User: The target is a phosphoesterase from a Gammaproteobacteria bacterium. Where does my 84-residue minibinder sit on it?

Target: MRIAIVSDTHSFIDPRILDLVSTCHASIHAGDIGSSDVLESLKLQSNLVFAVAGNNDDEFKWQPSEVEVVNSLSDIQTIVLSGGKISVEHGHTVRDTRRYHEVLRKRYPDSRAVVYGHTHVRVVDQSETPWVLNPGAAGRNRTRGGPSCLILEAERQNWSVTEHCFQTG

Starting binder: SRERPTVTRLGGGEYLLALHLHDPDGQRVTILVPIDRPELIEEYFRIARQSMTDEQLRRIAVLLRRHRDGAADRIAAALERVLA

Predicted starting complex, target first:
Amino acid sequence: MRIAIVSDTHSFIDPRILDLVSTCHASIHAGDIGSSDVLESLKLQSNLVFAVAGNNDDEFKWQPSEVEVVNSLSDIQTIVLSGGKISVEHGHTVRDTRRYHEVLRKRYPDSRAVVYGHTHVRVVDQSETPWVLNPGAAGRNRTRGGPSCLILEAERQNWSVTEHCFQTG
Amino acid sequence: SRERPTVTRLGGGEYLLALHLHDPDGQRVTILVPIDRPELIEEYFRIARQSMTDEQLRRIAVLLRRHRDGAADRIAAALERVLA
């Protein structure tokens, strides 16, 4: 099973990342989505989207016509695979930014992986269980080193993560 | 309601079934069941029991049986075996 992991699109998702999403069974969006157009683009490419609300995903920041969509977003999602669980949150509620990995691991001790966003910094920390993963920013807003995402491949107990980063422009 | 499970068929309904639930704390839990990999179905539900009550999972089996679909029936049968 292939799962695309994206975050922090802020109303725009890079078309090269959408091309990767089209090769996946599902996609995860770790928040700061920005608009329903991003969710629709992901649904067209992967058929199933697991999205959480970021600190910029609320009815006051999205268009009035999008209120039902944005209010339907949960703050946390859990995805069950044969090899374990993935927990997803945006991560904007972590107070001690020096301890992101420790705090997120304590929040989801039974998960095999925790996915977060918010920082726009790509992270693949597989040093302990749960893994702590951040896909970086997948749009055009503050994409350090270019838009990026992760691909999780999960077959039974075998999980692997690949990083993808594209040139700006 | 958000407490009621729902089922989404993916990939034209032949390859993946998403079971959308909420745990007792109200958090969203989704089980991604590969319909073409019947040997994995019970393992998925054993993992799901870590987050879901057996009563919630029995409600999913009832919902799957209502779909009147051979894949949904196989998944329901596997879930019922795990809960037995």
């Amino acid at each position: 099973m292939r799962i695309a992991i994206v975050s922090d699109t802020h109303s725009f998702i890079d078309p090269r990342i959408l091309d990767l999403v089209s090769t996946c069974h599902a996609s995860i969006h770790a928040g700061d989505i920005g608009s329903s157009d991003v969710l629709e683009s992901l649904k067209l490419q992967s058929n199933l989207v697991f999205a959480v609300a970021g600190n910029n995903d609320d009815e006051f920041k999205w268009q009035p016509s999008e209120v039902e969509v944005v209010n339907s977003l949960s703050d946390i999602q859990t995805i069950v695979l044969s090899g374990g669980k993935i927990s997803v949150e945006h991560g904007h509620t972590v107070r001690d930014t020096r301890r992101y990995h420790e705090v997120l691991r304590k929040r989801y001790p039974d998960s095999r992986a925790v996915v977060y966003g918010h920082t726009h910094v790509r992270v693949v920390d597989q040093s302990e269980t749960p893994w702590v993963l951040n896909p970086g920013a997948a749009g055009r807003n503050r994409t350090r080193g270019g838009p990026s995402c992760l691909i999780l491949e999960a077959e039974r107990q075998n999980w692997s993560v690949t990083e993808h980063c594209f040139q700006t422009g | 309601s958000r407490e009621r499970p729902t089922v989404t068929r993916l990939g034209g309904g032949e390859y993946l079934l998403a079971l959308h639930l909420h745990d007792p704390d109200g958090q969203r839990v989704t089980i991604l069941v590969p319909i073409d990999r019947p040997e994995l179905i019970e393992e998925y539900f054993r993992i799901a029991r870590q987050s879901m009550t057996d009563e919630q999972l029995r409600r999913i089996a009832v919902l799957l049986r209502r779909h009147r679909d051979g894949a949904a029936d196989r998944i329901a049968a596997a879930l019922e075996r795990v809960l037995a």

Advisor: It sits along a sheet edge, where the binder's third strand pairs with the backbone of target Thr78 and Val80. Its first helix covers the target's turn from Val80 to Lys85 and reaches Arg156 and Gln157. Every structure and binding outcome here is computed, with nothing measured.

User: What happens with binder His20 to Gln, Arg28 to Gln, Thr30 to Lys and Ser51 to Met?

Advisor: His20 has no lasting contact, Arg28 and Thr30 pair with the target strand, and Ser51 hydrogen-bonds to target Lys85. Predicted affinity decreases sharply, and no reliable pose emerges. Lysine may fit poorly against target Phe50, where threonine rested, but no replacement is tested alone.

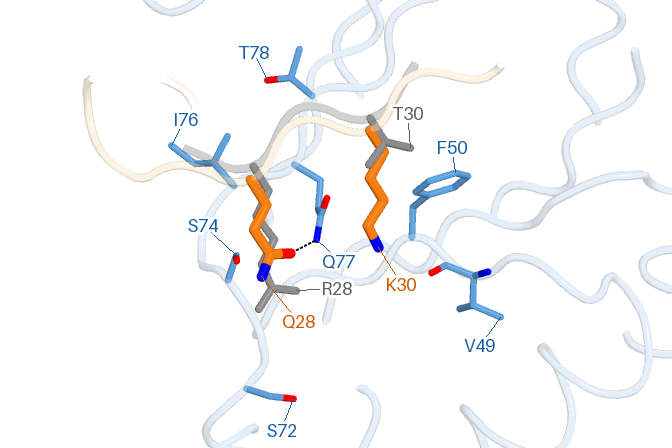
Binder Thr30 to Lys and Arg28 to Gln, old side chains gray and new orange, with target Phe50, Gln77 and Thr78 in blue. Only one of the repeated predictions is pictured each time, with dashes for its possible hydrogen bonds; a bond that most other predictions lack is treated as absent in the text.

User: And Gln27 to Ile with Ser51 to Lys?

Advisor: Gln27 lies against target Ile76, and Ser51 bonds to target Lys85. The pair is predicted to be harmful. Placement is uncertain, though the new lysine might repel Lys85.

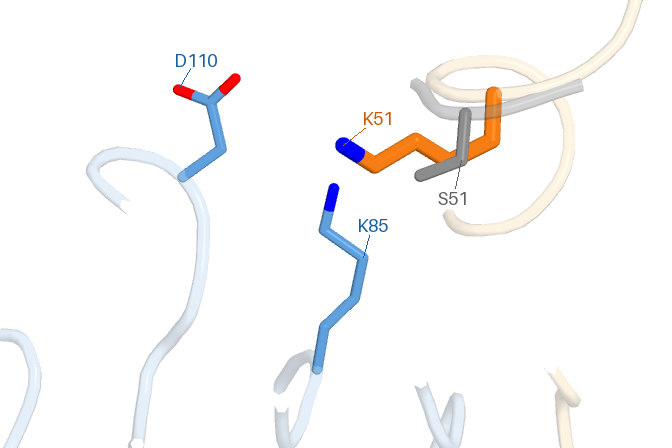
Binder Ser51 to Lys, overlaid on the earlier pose, with target Lys85 and Asp110.

User: What about Gly11 to Lys, Gln27 to Met, Tyr44 to Met and Ile47 to Glu?

Advisor: Gly11 has no steady partner, Gln27 touches target Ile76, and Tyr44 and Ile47 cover the target's turn. Predicted affinity decreases, with no convincing pose. Putting a charge against nonpolar target Val80 is one plausible cost.

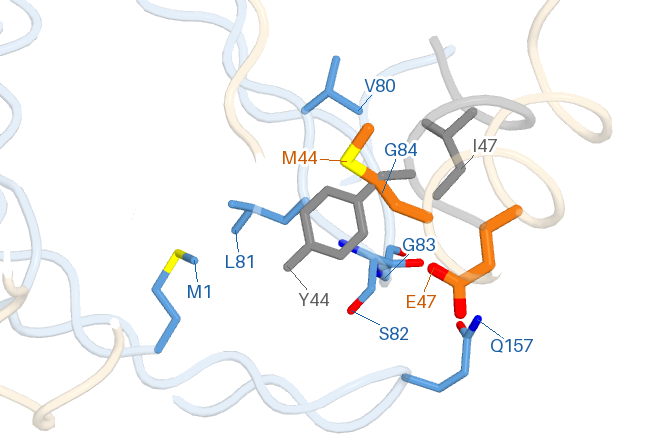
Binder Ile47 to Glu and Tyr44 to Met, overlaid on the earlier pose, with target Val80, Leu81 and Ser82.

User: Thr30 to Ile, Arg37 to Trp, Glu39 to Ser and Tyr44 to His?

Advisor: Thr30 touches target Phe50, Arg37 forms a salt bridge with target Glu155, Glu39 grazes target Arg156, and Tyr44 meets target Leu81 and Ser82. This mutant is predicted to be very harmful. Without a dependable pose, the cause stays unclear.

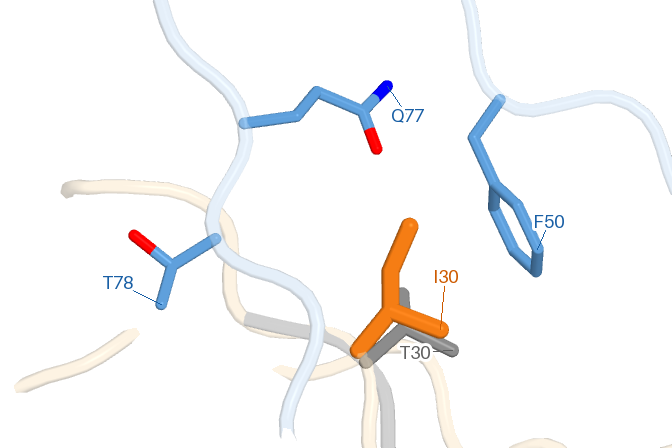
Binder Thr30 to Ile with target Phe50, Gln77 and Thr78.

User: How about Ala18 to Tyr, His20 to Phe, Arg28 to Asn and Val29 to Gln?

Advisor: Ala18 brushes target Leu48, His20 lacks a partner, and Arg28 and Val29 meet target Thr78. Predicted affinity decreases, so the starting design remains the current lead. The pose is unresolved, but asparagine, a poor strand former, may weaken the pairing.

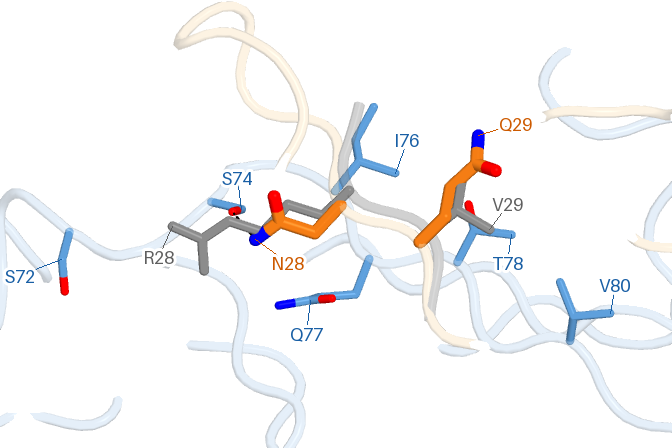
Binder Arg28 to Asn and Val29 to Gln with target Ser72, Gln77 and Thr78.

User: What do Leu10 to Arg and Tyr15 to Leu do?

Advisor: Neither original residue steadily touches the target. Predicted affinity increases, making this the current lead. The binder shifts, and Arg10 reaches target Cys24, His25 and the Gln45 backbone, while binder Arg37 loses its salt bridge. Leu15 makes no lasting contact, although its smaller size could permit the shift.

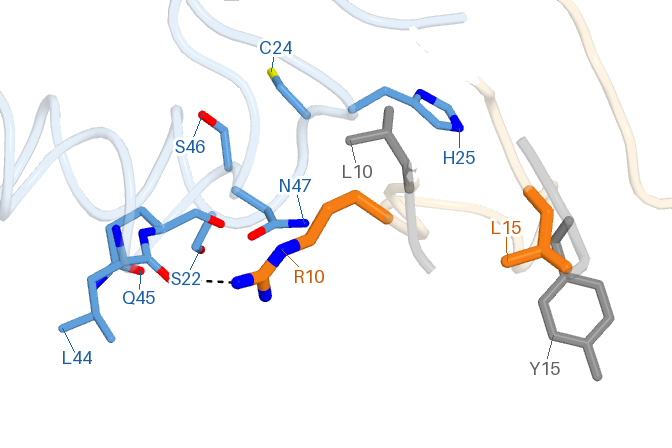
Binder Leu10 to Arg and Tyr15 to Leu, the old binder overlaid on the new pose, with target Cys24, His25 and Gln45.

User: And Ala18 to Arg with Met52 to Phe?

Advisor: Ala18 now rests on target Leu48, and Met52 on target Val80 and Lys85. Predicted affinity decreases greatly. No trustworthy pose remains, perhaps because the bulkier side chains crowd these contacts.

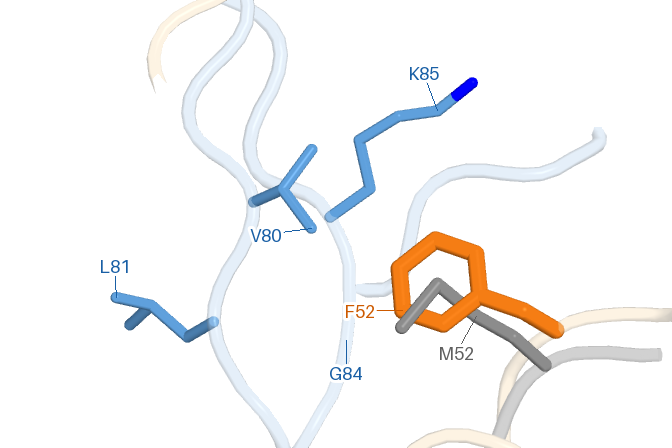
Binder Met52 to Phe with target Val80 and Lys85.

User: What about Arg28 to Ala and Tyr44 to Ile?

Advisor: Arg28 touches target Gln77 and pairs with Thr78, while Tyr44 contacts target Leu81 and bonds to the Ser82 backbone. Predicted affinity increases greatly, and this becomes the current lead. Ala28 keeps the backbone pairing, and Ile44 still covers the turn. As the pose shifts, binder Arg37 regains its salt bridge and binder Glu43 bonds to target Ser82. Smaller side chains may let the binder settle better, though their effects cannot be separated.

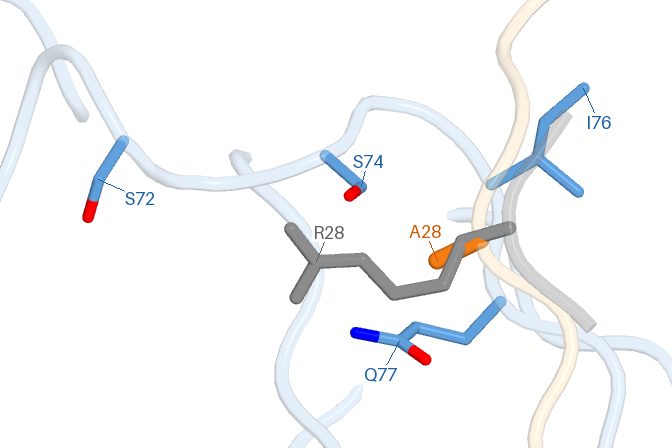
Binder Arg28 to Ala with target Ser72, Ser74 and Gln77.

User: Arg10 to Gln, Gln27 to Asn, Val29 to Ile and Ile47 to Val?

Advisor: These touch the target's His25, Ile76, Thr78 and turn, respectively. The set is predicted to be harmless but brings no gain, so it is not kept. Gln10 moves to target Asn47 and Leu48. The other replacements retain their partners, probably because they are conservative.

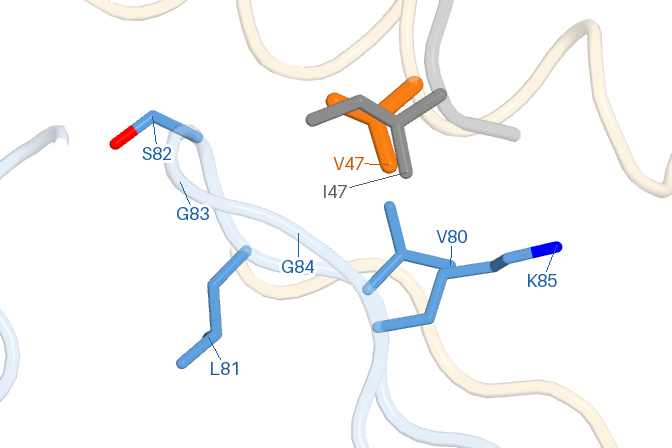
Binder Ile47 to Val with target Val80, Gly84 and Lys85.

User: How do Gly13 to Phe and Gly26 to Arg fare?

Advisor: Neither glycine has a steady target contact. Predicted affinity decreases. Yet Phe13 reaches target Met1 and His25, and Arg26 adds backbone pairing and a salt bridge with target Asp75. Binder Arg10 loses target His25 and binder Glu43 loses target Gln157, but the contacts do not clearly explain the decline.

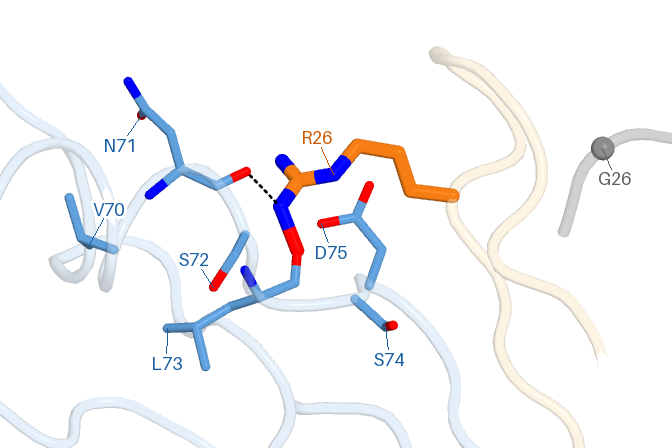
Binder Gly26 to Arg, the old binder overlaid on the new pose, with target Asn71, Leu73 and Asp75.

User: Suppose Gly13 to Phe and Gly26 to Arg come with Leu17 to Thr and Asp25 to Arg?

Advisor: None of the four positions steadily engages the target in the current lead. This combination is predicted to be helpful and is carried forward. Phe13 lies against target Met1, His25 and Leu48, and Arg26 pairs with target Asp75 and Ile76. Arg25 touches those same two residues, forms a salt bridge with target Glu89 and bonds to target Thr93. Thr17 or Arg25 makes the difference from the previous mutant, more likely Arg25, which replaces a negative charge near acidic target residues while Thr17 has no partner.

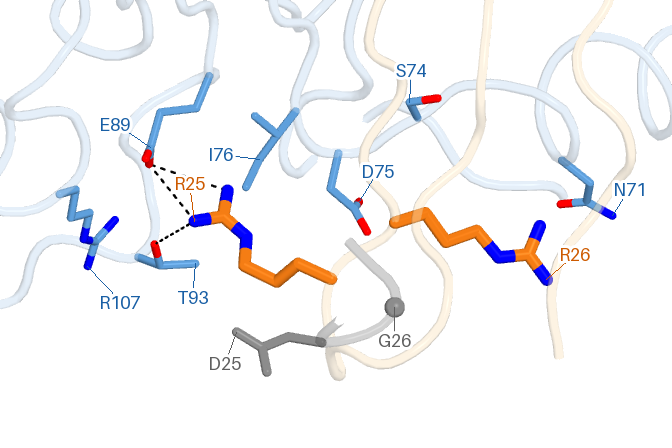
Binder Asp25 to Arg and Gly26 to Arg, the old binder overlaid on the new pose, with target Asp75, Glu89 and Thr93.

User: And Arg26 to Met, Glu43 to Arg, Ile47 to Leu and Ser51 to Glu?

Advisor: Arg26 pairs through its backbone, Glu43 bonds to target Ser82 and Gln157, Ile47 covers the turn, and Ser51 bonds to target Lys85. Predicted affinity is essentially unchanged, and the current lead stays. Met26 preserves the pairing, suggesting the backbone matters most there. A salt bridge from Glu51 to target Lys85 may offset lost bonds at position 43 and reduced packing at 47.

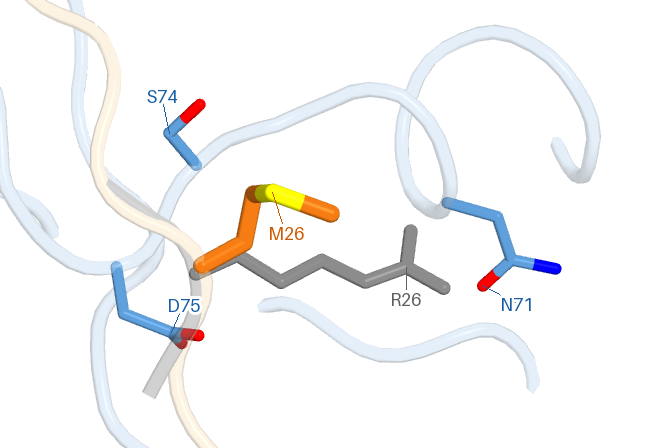
Binder Arg26 to Met with target Asn71, Ser74 and Asp75.

User: What about Arg10 to Ile, Phe13 to Tyr, Leu40 to Gly and Ile47 to Val?

Advisor: Arg10 bonds to target Asn47, Phe13 covers the patch around target Met1, Leu40 touches target Ser82 and Arg156, and Ile47 sits on the turn. Together the replacements are predicted to be harmful. Ile10 loses the hydrogen bonds, Tyr13 leaves target His25, and Gly40 hardly reaches its partners. These losses seem likelier causes than Val47, which was tolerated earlier.

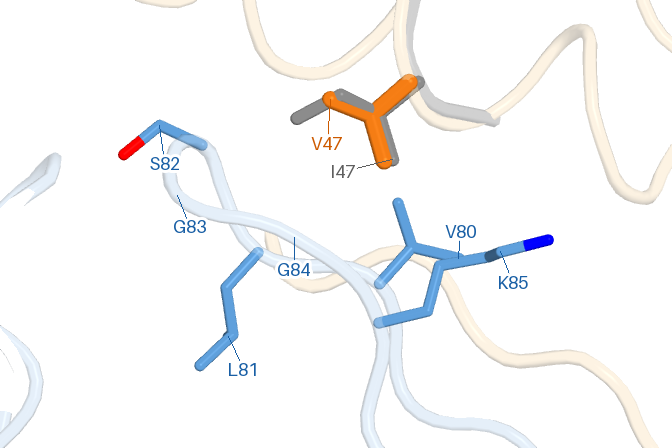
Binder Ile47 to Val with target Val80, Gly83 and Lys85.

User: Ala48 to Phe and Gln50 to Gly?

Advisor: Ala48 grazes target Val80, and Gln50 bonds to target Lys85. Predicted affinity decreases steeply. Phe48 gains packing against Val80, but Gly50 loses Lys85, and glycine may also destabilize the helix.

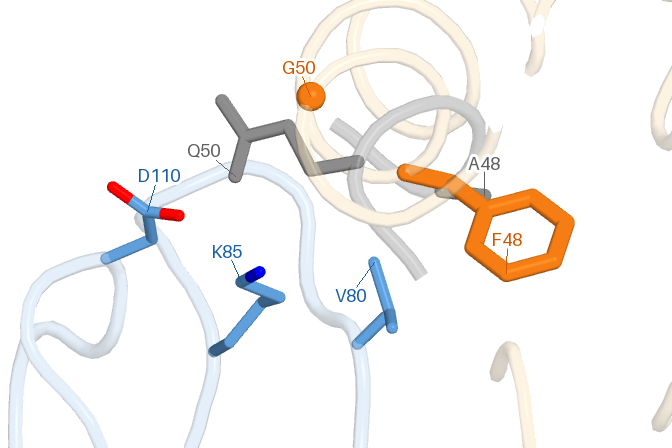
Binder Gln50 to Gly and Ala48 to Phe with target Val80, Lys85 and Asp110.

User: How about Arg10 to Gln, Leu15 to Tyr, Arg25 to Asp and Ala77 to Asp?

Advisor: Arg10 bonds to target Asn47, Leu15 now touches target Leu48 and Phe50, Arg25 bridges to target Glu89, and Ala77 has no partner. The mutant is predicted to be harmful. Gln10 still reaches Asn47, but Tyr15 loses its nonpolar contacts and Asp25 sits near the like charge of target Asp75. Both could contribute.

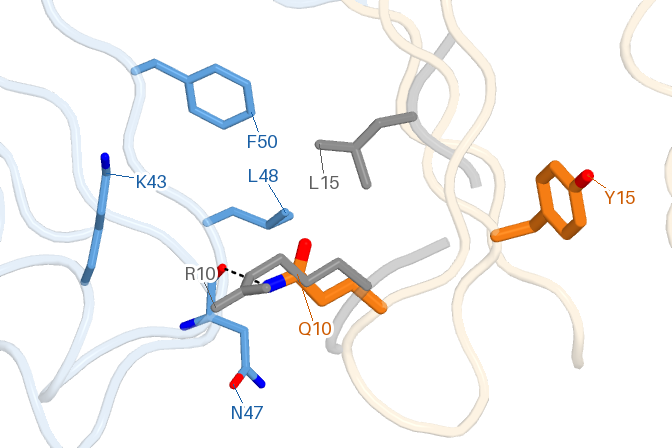
Binder Arg10 to Gln and Leu15 to Tyr with target Asn47, Leu48 and Phe50.

User: And Pro5 to Leu, Thr6 to Ser, Leu21 to Arg and Pro24 to Gly?

Advisor: None holds a steady target contact. Predicted affinity increases, and all four are kept. Gly24 only brushes target Asp75, binder Glu43 gains a bond to the target Gly83 backbone, and binder Arg25 loses target Glu89 and Thr93. These contacts do not explain the gain, though removing prolines might relax the binder's backbone.

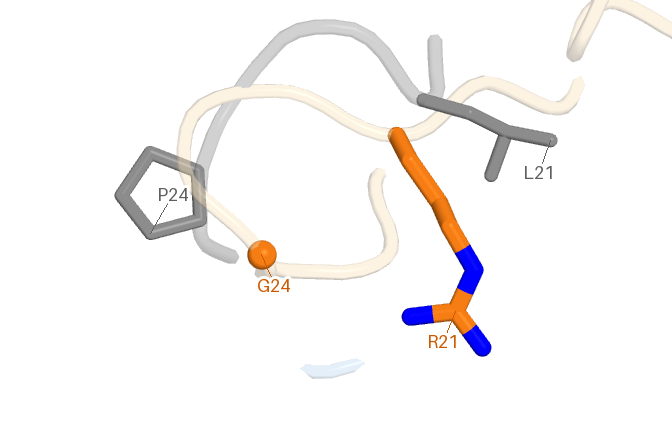
Binder Pro24 to Gly and Leu21 to Arg, with no target residue near enough to draw.

User: Which design is best overall, and what does this target want?

Advisor: That last mutant is best, with predicted affinity far above the start and a confidently modelled interface: SRERLSVTRRGGFELLTALHRHDGRRQAVTILVPIDRPELIEEIFRIARQSMTDEQLRRIAVLLRRHRDGAADRIAAALERVLA

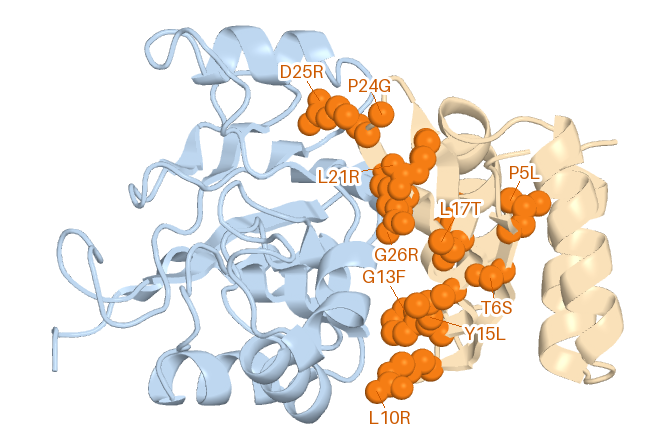
The final complex, target pale blue and binder pale orange, with side chains that differ from the start as orange spheres.

The predictions favor backbone pairing from binder positions 26, 28, 30 and 32 along target Asp75 to Val80. Alanine suffices at 28 and arginine or methionine fits at 26, while binder Thr30 and Leu32 cover target Phe50. Nearby, they favor nonpolar Phe13 and Leu15 against target Leu48, a hydrogen-bonding side chain at 10, and arginine over aspartate at 25, although its salt bridge appears dispensable.

On the binder's helix, they favor aliphatic side chains at 40, 44 and 47 over the target's turn, with polar partners at 43 for target Ser82 and at 50 and 51 for target Lys85. They disfavor glycine at 40 or 50, charge at 47, lysine at 51, replacing Thr30, and added bulk at 18, 48 or 52. Because the replacements came in groups, each of these preferences is an inference.